# Side-chain variants of a minibinder against an archaeal HPt domain-containing protein

The target, an HPt domain-containing protein from Archaea, presents a largely helical site in which nonpolar side chains lie close to acidic and basic ones. The chemical problem is to shield the nonpolar surface from water while leaving the neighboring charges solvated or paired. The binder is a miniprotein of 79 residues. None of these designs has been made or assayed, and all structures and binding effects are computed.

Target sequence: MSDEFIKVSTQEINEEIALIKKILESCNTDSDISKNSQDIEGHIHKIKGLAPMMGKPGIGEIAALNDTLLNHIMEGQNMEGILTILTESTVFMTNSMNGHEQNTNELKQKMETNYSKYLD

Starting binder sequence: DRETTEEEREEAREVVEQLMEILEEAEESGGIYDEERAREEMDELKELIGMPDIPIPEDQLLLIRLFIRVFRFFGVVPQ

In silico complex, binder last:
């Protein structure tokens, strides 16, 4: 059962990442993120909960920060540079799921620097 | 041991059935369910699948749904 659990969990996380990438491909500006924020947040929320179970705490940490920012965006906040940040986040998650070591702290610090007002 | 395996399989099925009831309650109520019971059932299932250290997400329903999906699709396939 553990092999089946790992397989299904990995598939589900990869599917959620792919869905976010598809949405981001249709986005050209930060305001497009606001228009899609509820859908993106739904996928991020799932990744946030599932990634730690797969031994991917770095993905979980990035997803938690993304989720916080998206919740503020859904409340009406505007965040300059958010399209770039979410794009970088999905690249981070994809590479990590493929077994490539990623610097979690670099991306976390970038978000904390850019959006400290919302991440306290 | 076949007897131990059969007992473990039946115990796992019973736990999954409890989780399915909990998920149904949560869906019908818009998110209200017996969270302590859910945690107890999930802790037992983690032991039964040999992964006792899986962290339970803050949104417990994510793990509940995942267990149900696993046992529905692969629960009839021997490990």
């Amino acid at each position: 059962m553990s092999d089946e659990f790992i397989k299904v969990s990995t598939q589900e996380i990869n599917e959620e990442i792919a869905l976010i990438k598809k949405i981001l491909e249709s986005c050209n500006t930060d305001s497009d993120i606001s228009k899609n924020s509820q859908d993106i947040e739904g996928h991020i929320h799932k990744i946030k909960g599932l990634a730690p179970m797969m031994g991917k705490p770095g993905i979980g940490e990035i997803a938690a920060l993304n989720d916080t920012l998206l919740n503020h965006i859904m409340e009406g906040q505007n965040m300059e540079g958010i399209l770039t940040i979410l794009t970088e986040s999905t690249v981070f998650m994809t590479n990590s799921m493929n077994g490539h070591e990623q610097n979690t702290n670099e991306l976390k610090q970038k978000m904390e620097t850019n959006y400290s007002k919302y991440l306290d | 041991d076949r007897e131990t395996t059969e007992e473990e399989r039946e115990e796992a099925r019973e736990v999954v059935e409890q989780l399915m009831e909990i998920l149904e309650e949560a869906e019908e109520s818009g998110g209200i369910y017996d969270e302590e019971r859910a945690r107890e059932e999930m802790d037992e299932l983690k032991e039964l699948i040999g992964m006792p250290d899986i962290p339970i997400p803050e949104d417990q329903l994510l793990l509940i749904r995942l267990f149900i999906r696993v046992f529905r699709f692969f629960g009839v396939v021997p490990q």

In the starting model, binder residues I49 in helix 2, M51 and I54 in the following loop, and L63, L66, F67 and V70 in helix 3 surround target F5. Binder D59 forms a hydrogen bond with target H45, and binder R69 forms a salt bridge with target E12. Each mutant is built on, and compared with, the current lead, which is initially the starting design.

## Helix 3 and the N-terminal loop

With F to K at position 73, in helix 3, predicted binding holds steady. Binder F73 has no persistent contact with the target, whereas the lysine lies against target V8. Elsewhere, binder F74 reaches target M1, and binder D1 comes near the like-charged target D3. These changes may be minor or may offset one another, and the mutation is not kept.

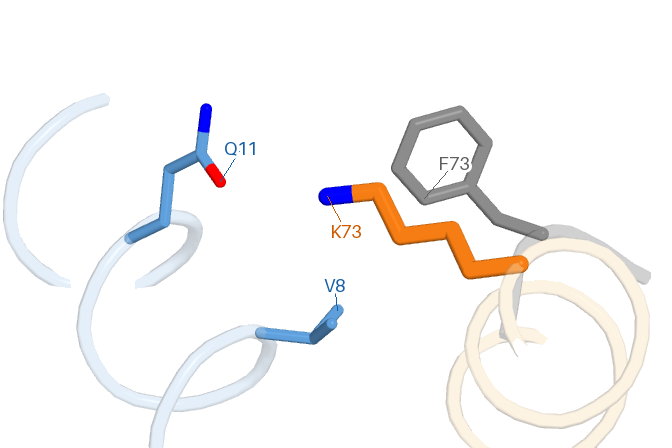
F to K at binder position 73, with the old side chain in gray, the new one in orange and target V8 and Q11 in blue. Dashes in these pictures mark polar contacts in a single prediction; some don't hold up in repeat predictions, and the text doesn't count them.

F to I at position 67, compared with the current lead, is predicted to reduce affinity sharply. Binder F67 rests against target F5, and the mutant yields no reliable model of the complex. Loss of the aromatic pairing is a plausible cause, although there is no dependable structure to confirm it. The starting design remains the lead.

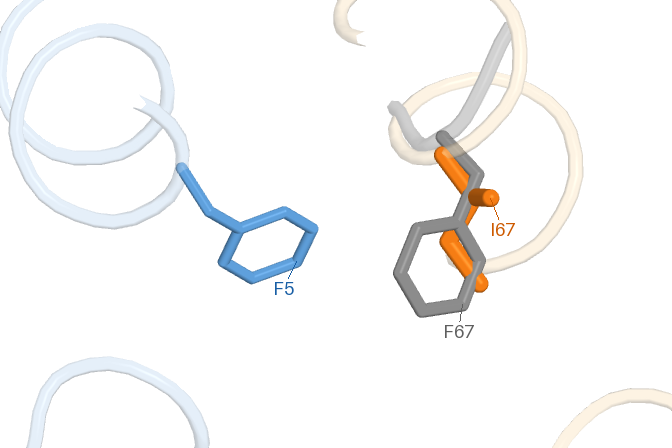
F to I at binder position 67, shown with target F5.

Against the target, the form with T to L at position 4 is predicted to perform far better than the current lead. The threonine, in the binder's N-terminal loop, makes no lasting target contact, while the leucine packs against target M1. Binder D1 also gains packing with target M1 and hydrogen bonds to the backbone of target M1 and S2, although binder I54 loses touch with target M53. A nonpolar partner for the methionine probably helps hold the two chain ends together. This mutant becomes the current lead.

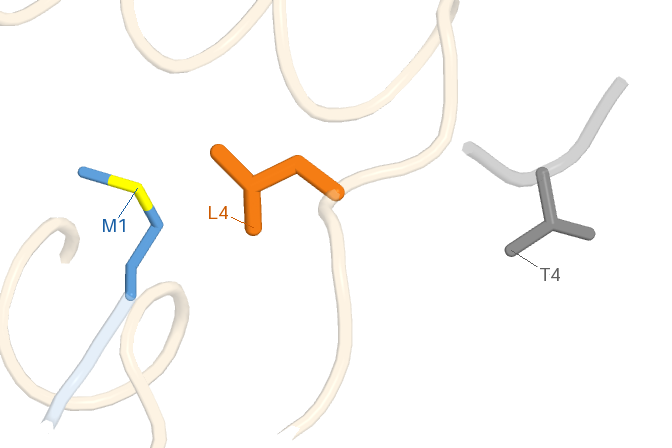
T to L at binder position 4, shown with target M1 and with the old binder superimposed on the new pose.

On this lead, the mutant with F to K at position 73 is expected to bind much less tightly. Where the phenylalanine has no stable partner, the lysine touches target V8 and E12 and forms a salt bridge with the latter. Binder R69 gains packing with target E12, binder I54 regains target M53, and binder D1 no longer sits near target E4. These apparently favorable changes do not explain the result, and F73 is retained.

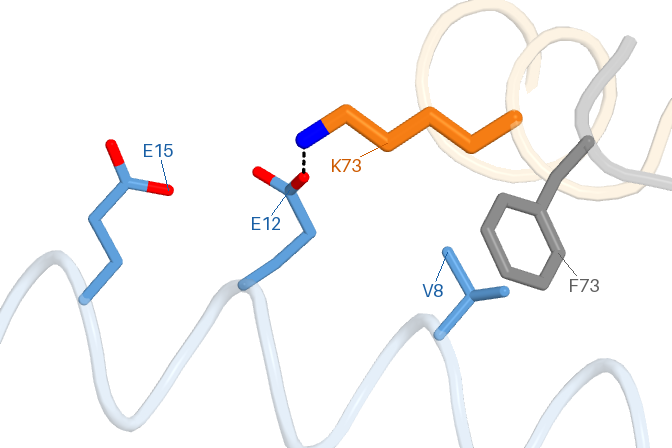
F to K at binder position 73, shown with target V8, E12 and E15.

## The loop after helix 2 and the face of helix 3

The complex with I to L at position 54 is modelled as tighter than that of the current lead. Isoleucine at this loop position contacts only target F5, whereas leucine spans target F5 and M53. The two side chains are isomers, so the gain probably reflects shape: branching farther from the backbone may let leucine cover both nonpolar residues. L54 is carried forward with L4.

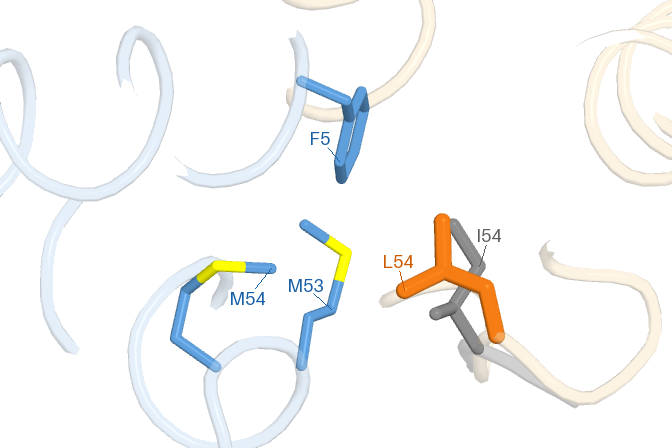
I to L at binder position 54, shown with target F5, M53 and M54.

For the binder carrying F to K at position 73 alongside L4 and L54, predicted association is on par with the current lead. The phenylalanine again has no regular contact, and the lysine only grazes target V8 and Q11. So marginal a contact is consistent with the unchanged outcome, and the lead stays as it is.

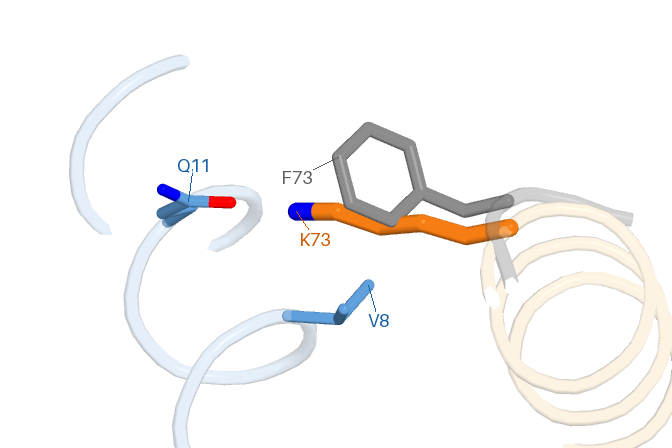
F to K at binder position 73, shown with target V8 and Q11.

With F to I at position 67 on this lead, predicted binding worsens greatly. Like phenylalanine, isoleucine touches target F5. However, binder I49 loses its backbone hydrogen bond with target S2 and binder D59 its packing against target H45, while binder F74 gains target M1. The smaller, branched side chain may seat the binder differently around target F5. The mutation is set aside.

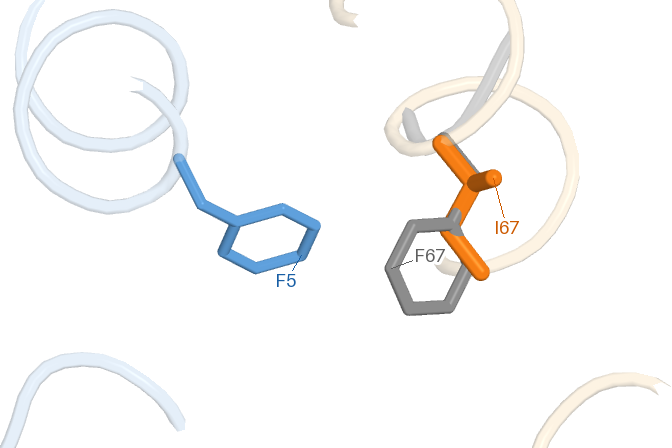
F to I at binder position 67, shown with target F5.

L to A at position 62, in helix 3, is predicted to lower affinity substantially relative to the current lead. The leucine lies across target H45, K46 and G49, and alanine reaches only G49. Glycine leaves a shallow hollow on a helix surface, and leucine probably fills it while also covering the neighboring side chains, which a methyl group cannot do. L62 is retained.

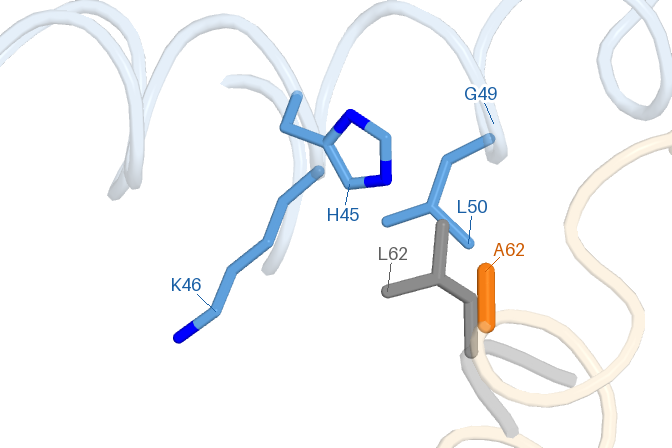
L to A at binder position 62, shown with target H45, K46, G49 and L50.

The form with F to W at position 67 is computed to perform far worse against the target than the current lead. Tryptophan keeps the contact with target F5, but the backbone hydrogen bond between binder I49 and target S2 disappears. Aromatic character alone therefore seems insufficient, and the larger ring may fit poorly in the available space. The lead is unchanged.

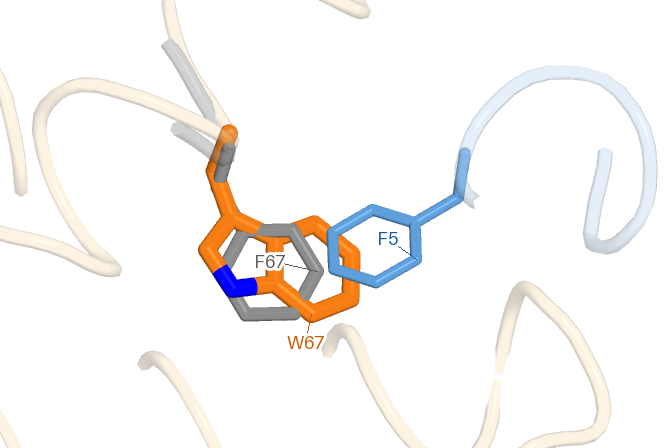
F to W at binder position 67, shown with target F5.

The mutant with L to P at position 62 is expected to bind far less tightly than the current lead. It cannot be placed on the target with confidence, so the fate of the leucine's contacts with target H45, K46 and G49 is unknown. Proline lacks both leucine's reach and a backbone amide hydrogen, and may disturb helix 3 as well as forfeit packing. It is not adopted.

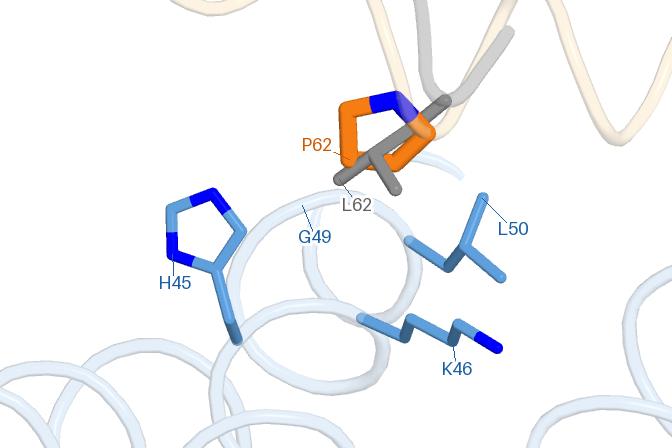
L to P at binder position 62, shown with target H45, K46, G49 and L50.

The complex with M to R at position 51 is modelled as much weaker than that of the current lead. This loop methionine nestles against target S2, F5 and I6, whereas arginine merely brushes S2 and I6. Binder D1 also loses a hydrogen bond to target S2. The charged guanidinium group is costly to remove from water and probably suits this mostly nonpolar patch poorly. M51 is retained.

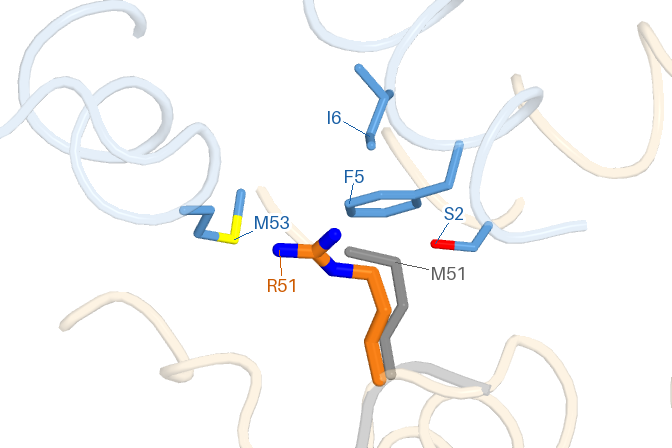
M to R at binder position 51, shown with target S2, F5, I6 and M53.

For the binder carrying M to Q at position 51, predicted association is strongly disfavored relative to the current lead. Glutamine exchanges the methionine's packing against target S2, F5 and I6 for a hydrogen bond to S2. Binder D1 loses its own hydrogen bond to that residue, and binder L66 parts from target V8. Since glutamine is neutral and similar in length to methionine, lost nonpolar packing is the likely cause shared with arginine. The mutation is not kept.

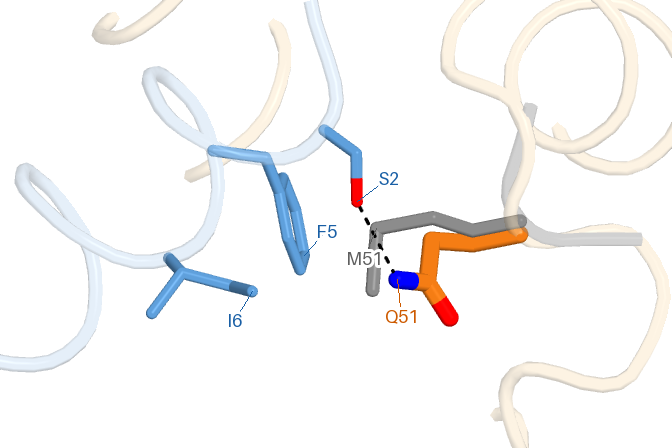
M to Q at binder position 51, shown with target S2, F5 and I6.

With F to V at position 67, predicted binding falls steeply. Valine still meets target F5, but the surroundings rearrange: binder P52 contacts target S2 and F5, and binder L54 reaches target S2. Binder D1 loses hydrogen bonds to target S2 and the backbone of target D3, along with its packing against D3. Together with isoleucine and tryptophan, this suggests that the position depends on the size and shape of a phenyl ring. F67 stays.

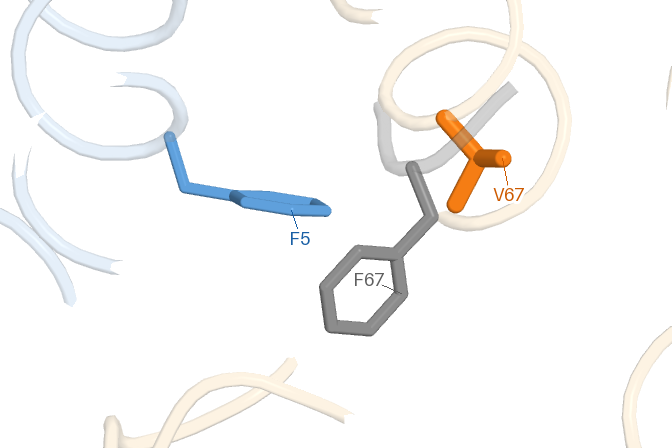
F to V at binder position 67, shown with target F5.

L to S at position 62, compared with the current lead, is predicted to reduce affinity greatly. Serine maintains none of the leucine's contacts with target H45, K46 and G49. Packing is also lost between binder D59 and target H45, and between binder L66 and target V8. As with alanine and proline, the side chain is probably too short to cover this surface, and the lead keeps L62.

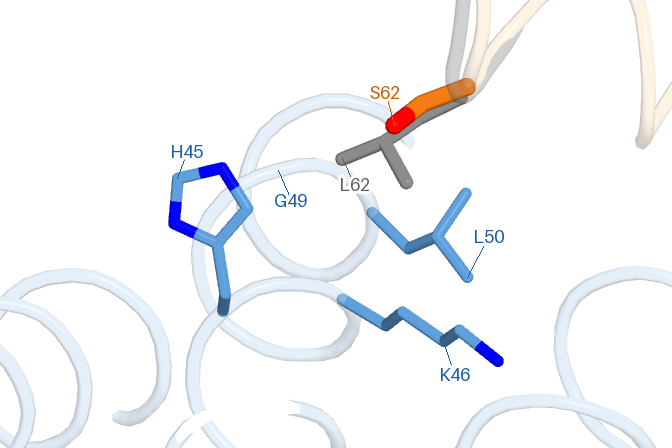
L to S at binder position 62, shown with target H45, K46, G49 and L50.

## The acidic rim near the target's N terminus

Against the target, the form with F to E at position 74 is predicted to perform better than the current lead. The phenylalanine, in helix 3, lies against target E4, and the glutamate contacts both target M1 and E4. This brings like charges together, which would ordinarily be unfavorable. The added contact, or better solvation at the rim, may compensate, but the contacts do not fully explain the gain. E74 is carried forward.

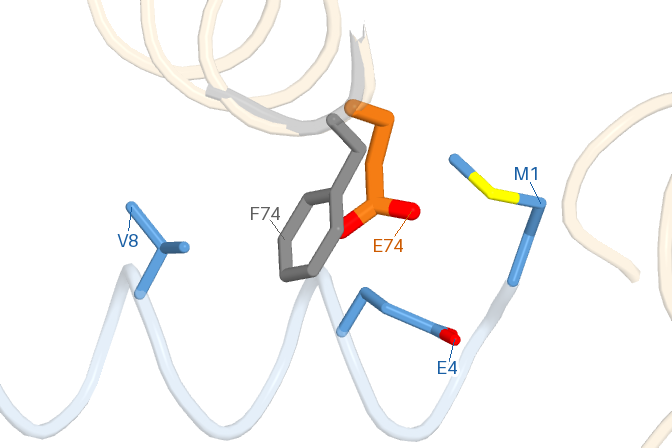
F to E at binder position 74, shown with target M1, E4 and V8.

The mutant with D to M at position 1 is expected to bind less tightly than the current lead. The binder's aspartate packs against target M1, S2 and D3, and forms hydrogen bonds to the backbone of M1 and S2 and to the S2 side chain. Methionine touches target M1, D3 and E4 without any of these hydrogen bonds. Their loss appears to outweigh the relief of charge repulsion near target D3 and E4, and D1 is retained.

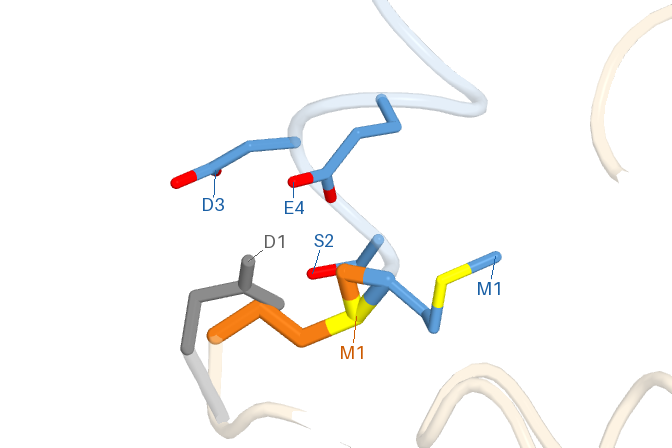
D to M at binder position 1, shown with target M1, S2, D3 and E4.

## The interface as a whole

The best design of the series combines T to L at position 4, I to L at position 54 and F to E at position 74. It is predicted to bind far better than the starting design, and its interface is modelled with confidence.

Final binder sequence: DRELTEEEREEAREVVEQLMEILEEAEESGGIYDEERAREEMDELKELIGMPDLPIPEDQLLLIRLFIRVFRFEGVVPQ

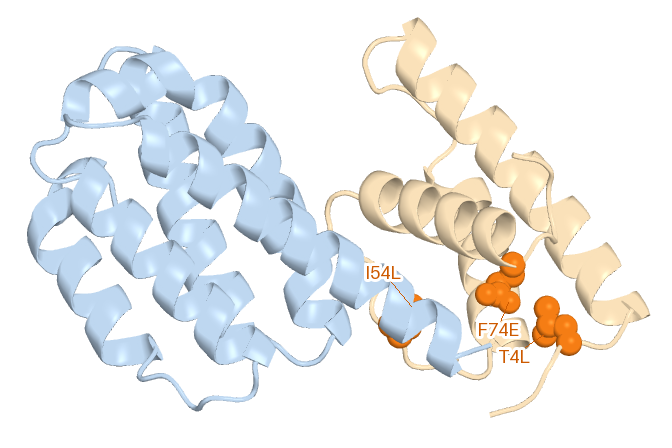
The whole final complex, with the target in pale blue, the binder in pale orange and the side chains that differ from the start as orange spheres.

The predictions favor a closely fitted nonpolar surface around target F5, with phenylalanine at binder position 67, methionine at 51 and leucine at 54, which also reaches target M53. Beside it, they favor leucine at binder position 62 to cover target K46 and G49. Binder I49, L63, L66 and V70 complete the packing around target F5, while binder D59 pairs with target H45 and binder R69 with target E12 and E15, although no mutant tests these positions.

At the target's N terminus, the models prefer leucine at binder position 4 against target M1 and a hydrogen-bonding aspartate at binder position 1. They also prefer glutamate to phenylalanine at binder position 74, so nearby like charge need not disqualify a residue at this rim. They disfavor smaller aliphatic residues or a larger ring at 67, polar or charged replacements at 51, and short side chains or proline at 62. Lysine at 73 is neutral at best and is predicted to bind far worse in the one background where it forms a salt bridge, so an added polar contact is not in itself evidence of a better binder.